# Minibinder mutations against a Coccomyxa helical domain protein

The target was the bifunctional inhibitor/plant lipid transfer protein/seed storage helical domain-containing protein from Coccomyxa.

Target sequence: MKCTIPIAFPVLLLCWATSSSAAATSGYGSSSGNGGGSGSQCQSGCCNLGRTVFEGACESFASYFKNDADAALSESDADFQARVADAPVPSSRCCIDARAYTQYSCACNSDLMNAAASRGVSNNAVRVVGRATRFSICTSSSNGGAIQGGC

Starting minibinder: SLSEEERELIEELVEEVMEEARRELDDEEDIEFFRNELEILKSEDLSYEEFKELAEDLRELLKFFAEEKRR

This is the structural model for those sequences.
Amino acid sequence: MKCTIPIAFPVLLLCWATSSSAAATSGYGSSSGNGGGSGSQCQSGCCNLGRTVFEGACESFASYFKNDADAALSESDADFQARVADAPVPSSRCCIDARAYTQYSCACNSDLMNAAASRGVSNNAVRVVGRATRFSICTSSSNGGAIQGGC
Amino acid sequence: SLSEEERELIEELVEEVMEEARRELDDEEDIEFFRNELEILKSEDLSYEEFKELAEDLRELLKFFAEEKRR
Repeated sequence: MKCTIPIAFPVLLLCWATSSSAAATSGYGSSSGNGGGSGSQCQSGCCNLGRTVFEGACESFASYFKNDADAALSESDADFQARVADAPVPSSRCCIDARAYTQYSCACNSDLMNAAASRGVSNNAVRVVGRATRFSICTSSSNGGAIQGGC
Repeated sequence: SLSEEERELIEELVEEVMEEARRELDDEEDIEFFRNELEILKSEDLSYEEFKELAEDLRELLKFFAEEKRR
């Protein structure tokens, strides 16, 4: 939050609006000008997309699968469909990000997996969100196999 | 419901995003991805303000796709 000059109330509203956008532009493993990454730097757009999925509009959807990712990845399609049906419903903004994540095969992108692991997002969490997107309303049953991209 | 003026502004914004996509991206699958996303947004019952916000999110994604291409 950056409200250094509260001369008038409109300035406070502007400060509130601008503080969110800075956090949304960084990807996992990015060097934000100070060279921070310790061998987990990422040159893939999947690191940007992954962070918007796990920390942006899809955070509630993605979080539903993170703690049980191993089981969720290995269960049958029917059981997984039921699991996804119980998850928070993705918003339109989440679906935009999740479809991009799947389109670019980010669920099997090793650069993302390496960069996200240092931030507490496991490899299986990265994989399971790709599976979850394919079973969600973001890729309706008529579009269920239509998303391009692997994994 | 959308006014006729708002519908025209939406189509103008759609064409603006698509022109940017064609200019910045080389991969036809990526360009088609953005066309499909805009069609999905047009099919939803969105106000003009909601459409504009989501279209701006698509333009931010486009920047990420364009940066990935340059690698």

None of these binders was made or assayed, so every structure and every effect on binding is a prediction.

## Along the target's Ser92 to Tyr104 surface

The first variant paired E44T in the binder's second helix with L61Y in its third, and was predicted to be deleterious. Glu44 had hydrogen-bonded to target Ser92, while Leu61 had rested lightly among target Leu49, Ile96, Asp97 and Ala100. The variant could not be placed reliably on the target. Threonine may have been too short or tyrosine too bulky, but their effects were inseparable. The starting design remained the current lead.

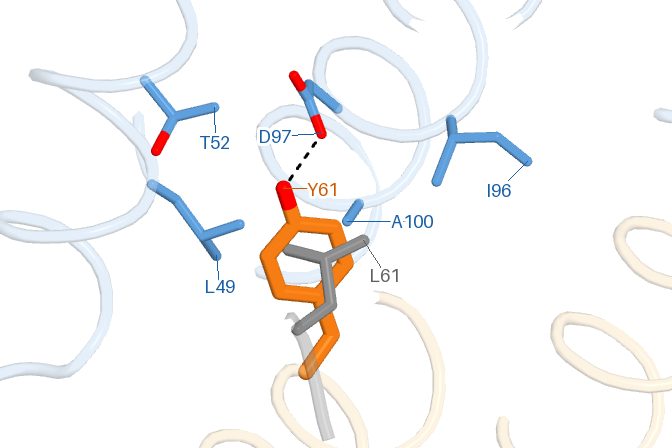
L61Y, with the old side chain in gray, the new one in orange, and target Leu49, Thr52, Ile96, Asp97 and Ala100 in blue. The close-ups each come from a single predicted structure, whose polar contacts are dashed; the discussion ignores those that don't recur across predictions.

D30H, in the second helix, was predicted to diminish binding. Aspartate had both leaned against target Tyr104 and hydrogen-bonded to it, whereas histidine stayed in contact without the bond. A compact carboxylate is a good acceptor for a tyrosine hydroxyl, which probably explained the preference for Asp30.

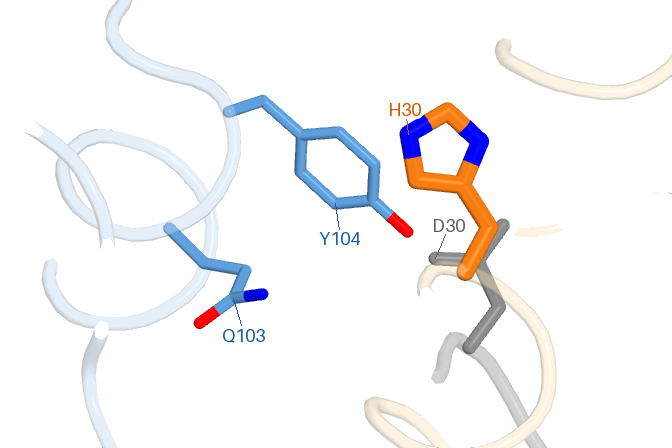
D30H beside target Gln103 and Tyr104.

L9R in the first helix, together with L25F in the following loop, was predicted to boost binding greatly. Neither leucine had made a lasting target contact, nor did Arg9, and Phe25 only grazed target Tyr104. Elsewhere, however, binder Phe33 gained contact with Tyr104, and binder Phe64 and Phe65 settled against target Gly45. The benefit may therefore have come indirectly, through better seating of existing aromatic rings. Neither mutation could be credited alone, and both entered the current lead.

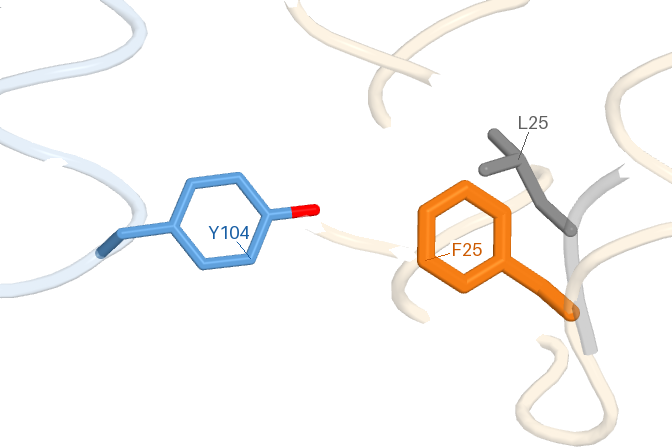
L25F near target Tyr104.

With F33V in the second helix, the design was expected to be a much weaker binder. The phenyl ring had spanned target Arg99, Ala100, Gln103 and Tyr104, while valine reached only Gln103. Binder Asp30 also lost its bond to Tyr104, Glu37 its packing against target Arg99, and Phe64 its contact with target Gly45, although binder Glu68 gained a hydrogen bond to target Ser44. The ring seemed to brace the interface well beyond its own patch.

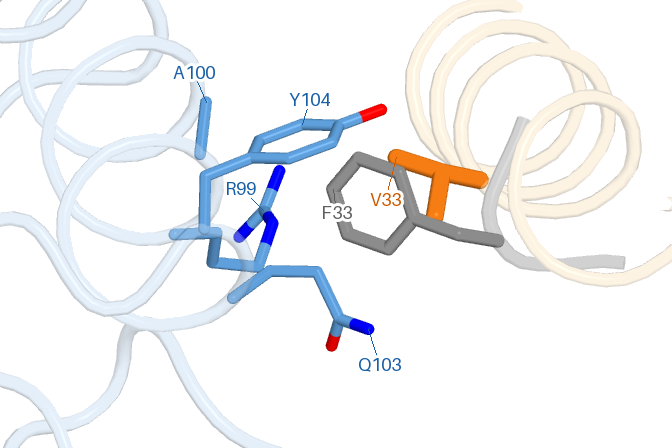
F33V facing target Arg99, Ala100, Gln103 and Tyr104.

Farther along that helix, L41I with E44V was predicted to be deleterious. Isoleucine preserved leucine's contact with target Ile96, but valine merely brushed target Ser92, to which Glu44 had hydrogen-bonded. Binder Glu68 again picked up a bond to target Ser44. Losing the polar partner for Ser92 was the likelier cost, though the isoleucine could have contributed.

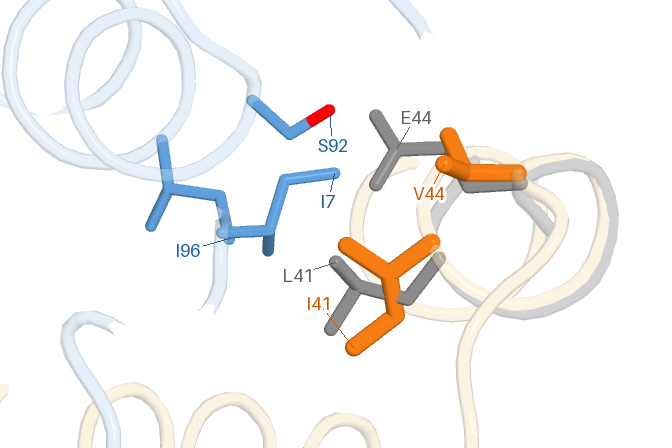
L41I and E44V with target Ile7, Ser92 and Ile96, the old binder overlaid on the new pose.

## The third helix and its surroundings

The third-helix pair L61R and F64L was predicted to diminish binding. Arg61 retained leucine's contact with target Leu49 and added a salt bridge to target Asp97. Leu64 still met target Gly45 but no longer reached Asn48 as phenylalanine had. Perhaps the salt bridge did not repay the cost of putting a charge in partly nonpolar surroundings, or the smaller residue at 64 mattered in this combination.

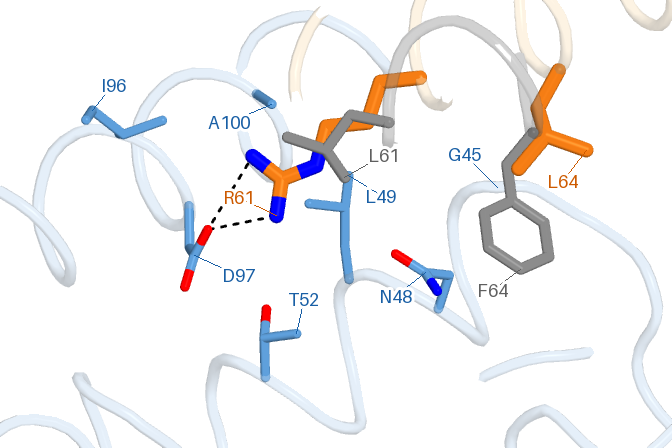
L61R and F64L among target residues including Gly45, Asn48, Leu49 and Asp97.

F65L, in the same helix, was expected to give a weaker binder. Phenylalanine had lain against target Gly45, Cys46, Leu49 and Tyr104, bridging separate helical segments. Leucine held only Leu49 and Tyr104, and binder Leu58 came away from target Ile96. Hydrophobicity alone was apparently insufficient at a site that suited a broad, flat ring.

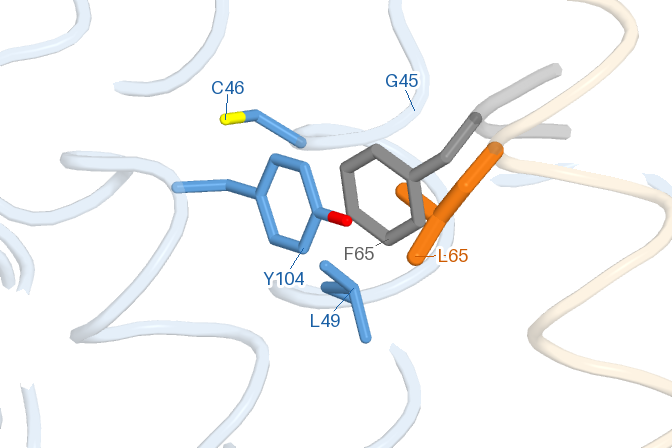
F65L with target Gly45, Cys46, Leu49 and Tyr104.

Combining E29Y in the second helix with L54Q in the third was predicted to be deleterious. Position 29 traded a faint contact with target Gln103 for packing against target Gln148. Leu54 had touched target Arg93 and Ile96, but glutamine kept only Ile96. A polar amide plausibly matched those carbon-rich side chains less well, although the tyrosine's share was unknown.

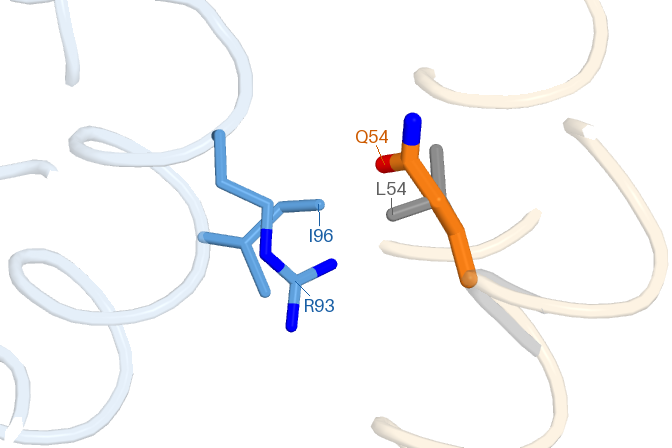
L54Q beside target Arg93 and Ile96, with the old binder superimposed on the new pose.

R59F, in the third helix, was predicted to be beneficial. Neither arginine nor phenylalanine contacted the target consistently, but the binder shifted and its Leu62 came against target Tyr104. The ring may have changed how the helix sat, since no direct contact of its own explained the gain. Phe59 joined Arg9 and Phe25 in the current lead.

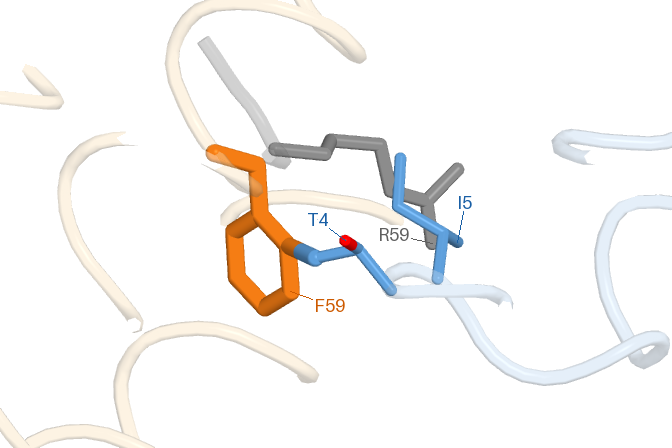
R59F with target Thr4 and Ile5, the old binder overlaid on the new pose.

A variant carrying E16T, F33L and F59L, one in each helix, was expected to be a weaker binder. Positions 16 and 59 had no persistent target contact before or after. Leu33, like valine earlier, kept target Gln103 but gave up Arg99, Ala100 and Tyr104. The binder moved, its Glu29 lost a hydrogen bond to Gln103, and its Asp30 lost both bonding and packing with Tyr104. This again suggested a need for the ring at 33, though removing Phe59 may also have hurt.

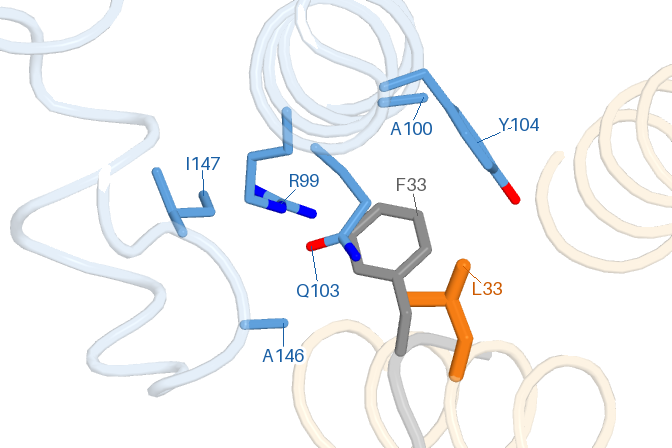
F33L among target residues including Arg99, Ala100, Gln103 and Tyr104.

## The target's Gly45 patch and the charged residues around Ile96

F64W, late in the third helix, was predicted to be neutral. In the current lead, Phe64 only skimmed target Gly45 and Asn48, and the larger indole lay more closely against both. That extra contact brought no evident advantage, so phenylalanine stayed.

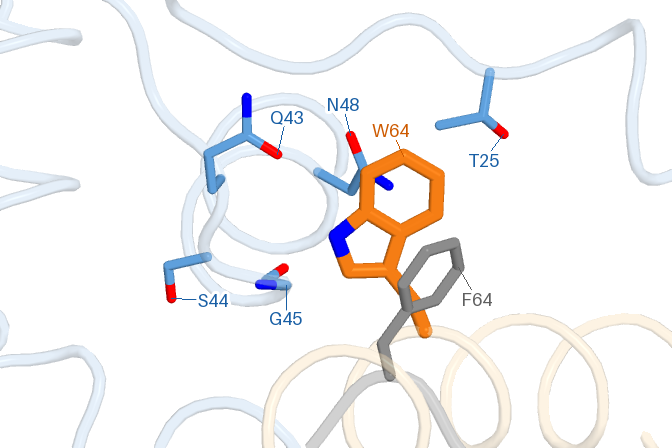
F64W near target residues including Gln43, Ser44, Gly45 and Asn48.

One turn farther on, E68Q was predicted to diminish binding. Glutamate had rested against target Ser44 and hydrogen-bonded to the backbone of Gly45. Glutamine kept both interactions and added a bond to the backbone of target Gln43 as the binder shifted. The contacts did not explain the outcome, though the lost charge or altered pose might have mattered.

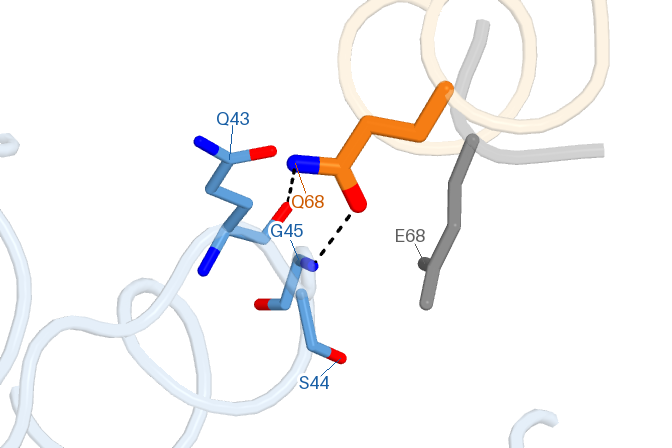
E68Q alongside target Gln43, Ser44 and Gly45.

E29R in the second helix, L46H in the next loop and D57H in the third helix were together predicted to boost binding. Asp57's salt bridge to target Arg93 gave way to a histidine that lay against Arg93 and hydrogen-bonded to target Asp97. Arg29 only grazed target Gln103, giving up glutamate's bond there and its contact with target Gln148. His46 lightly touched target Ser92, whereas leucine had lacked a steady partner. Histidine's ability to both pack and bond at 57 was a plausible explanation, but the pose also changed and no mutation was tried alone. All three were carried forward.

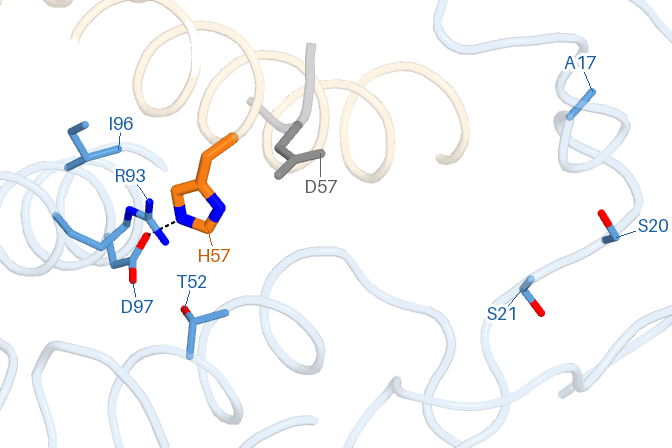
D57H among target residues including Arg93, Ile96 and Asp97.

Near the binder's C terminus, F64W with E68D was predicted to be neutral. Trp64 contacted target Asn48, Leu49 and Thr52, where phenylalanine had met Gly45 and Asn48. Asp68 preserved glutamate's contact with target Ser44 and its bond to the Gly45 backbone. The binder shifted, and its Phe33 lost contact with target Arg99. Set beside E68Q, this hinted that charge mattered more than length at 68. Neither mutation was kept.

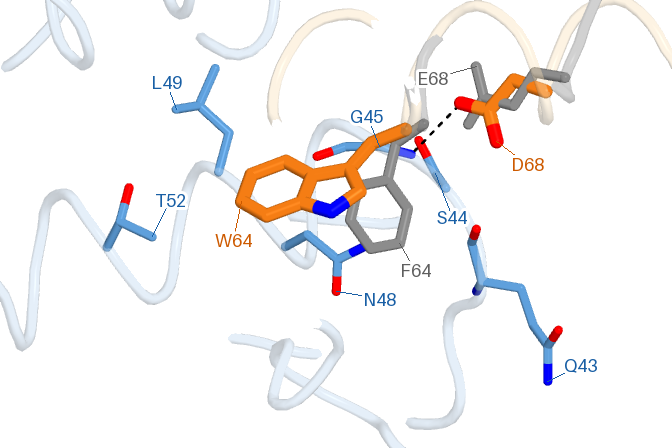
F64W and E68D with target Ser44, Gly45, Asn48, Leu49 and Thr52, the old binder superimposed on the new pose.

The third-helix mutations L54M, F64L and E67Y were expected to leave binding about unchanged. Methionine retained leucine's contacts with target Arg93 and Ile96 and also reached Ser92. Leu64 met target Gly45 and Asn48 just as phenylalanine had, and neither residue at 67 engaged the target steadily. Positions 54 and 64 thus appeared to tolerate other hydrophobic side chains, and the current lead stood.

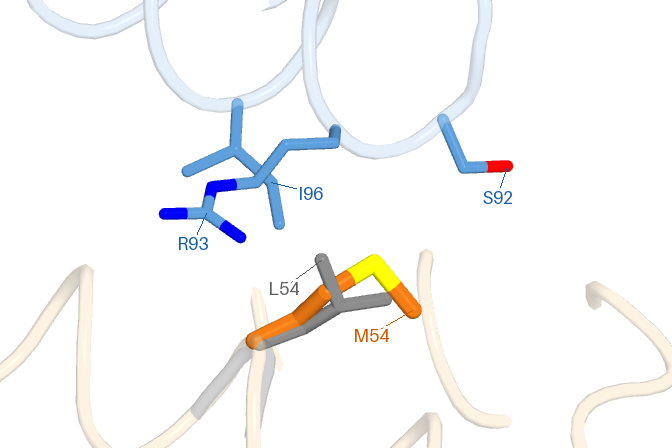
L54M beside target Ser92, Arg93 and Ile96, with the old binder overlaid on the new pose.

E37K, in the second helix, was predicted to be strongly deleterious. Glutamate had lain along target Arg99 and formed a salt bridge with it, whereas the lysine variant yielded no dependable model of the complex. The charge reversal most likely replaced attraction with repulsion, and Glu37 was retained.

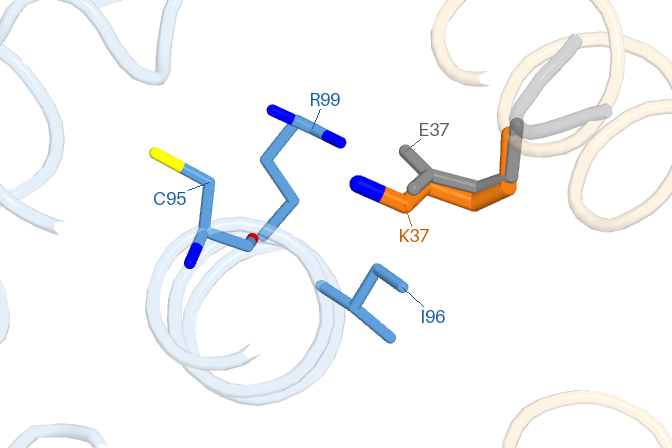
E37K with target Cys95, Ile96 and Arg99, the variant placed onto the earlier design's pose.

## The whole interface

The best design overall carried L9R, L25F, E29R, L46H, D57H and R59F. Its interface was modelled with confidence, and it was expected to be a much stronger binder than the starting design.

Final sequence: SLSEEERERIEELVEEVMEEARREFDDERDIEFFRNELEILKSEDHSYEEFKELAEHLFELLKFFAEEKRR

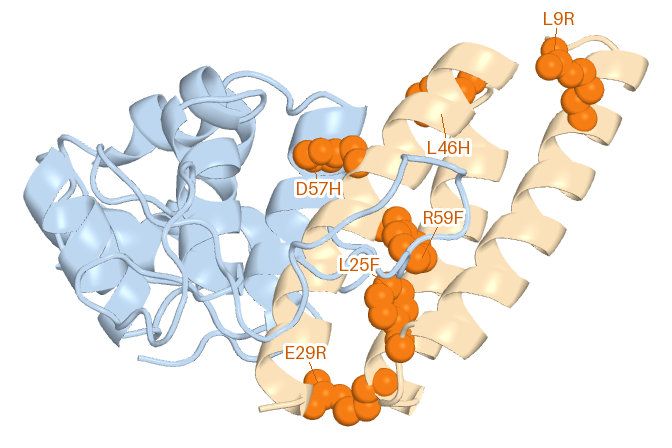
The final complex, with the target in pale blue, the binder in pale orange and the side chains that differ from the start as orange spheres.

On the binder's second helix, the predictions favored Phe33 spread across the target's Arg99 to Tyr104 surface, flanked by Asp30 bonding to Tyr104 and Glu37 pairing with Arg99. On the third, they favored Phe65 between target Gly45 and Tyr104, and an acidic residue at 68 beside Ser44 and Gly45. Combined mutations gave less certain support for binder Glu44 at target Ser92, a hydrophobic residue at 54 against Arg93 and Ile96, His57 at Arg93 and Asp97, and Leu61 against Leu49. Position 64 was more permissive. Phe59 and the Arg9 and Phe25 pair were also favored, despite little direct contact.

The predictions argued against replacing the rings at 33 and 65 with smaller aliphatic side chains, putting a positive charge opposite target Arg99, and giving up the carboxylate at 30 or 68. More tentatively, they disfavored short branched residues at 44, glutamine at 54, and large polar or charged residues at 61.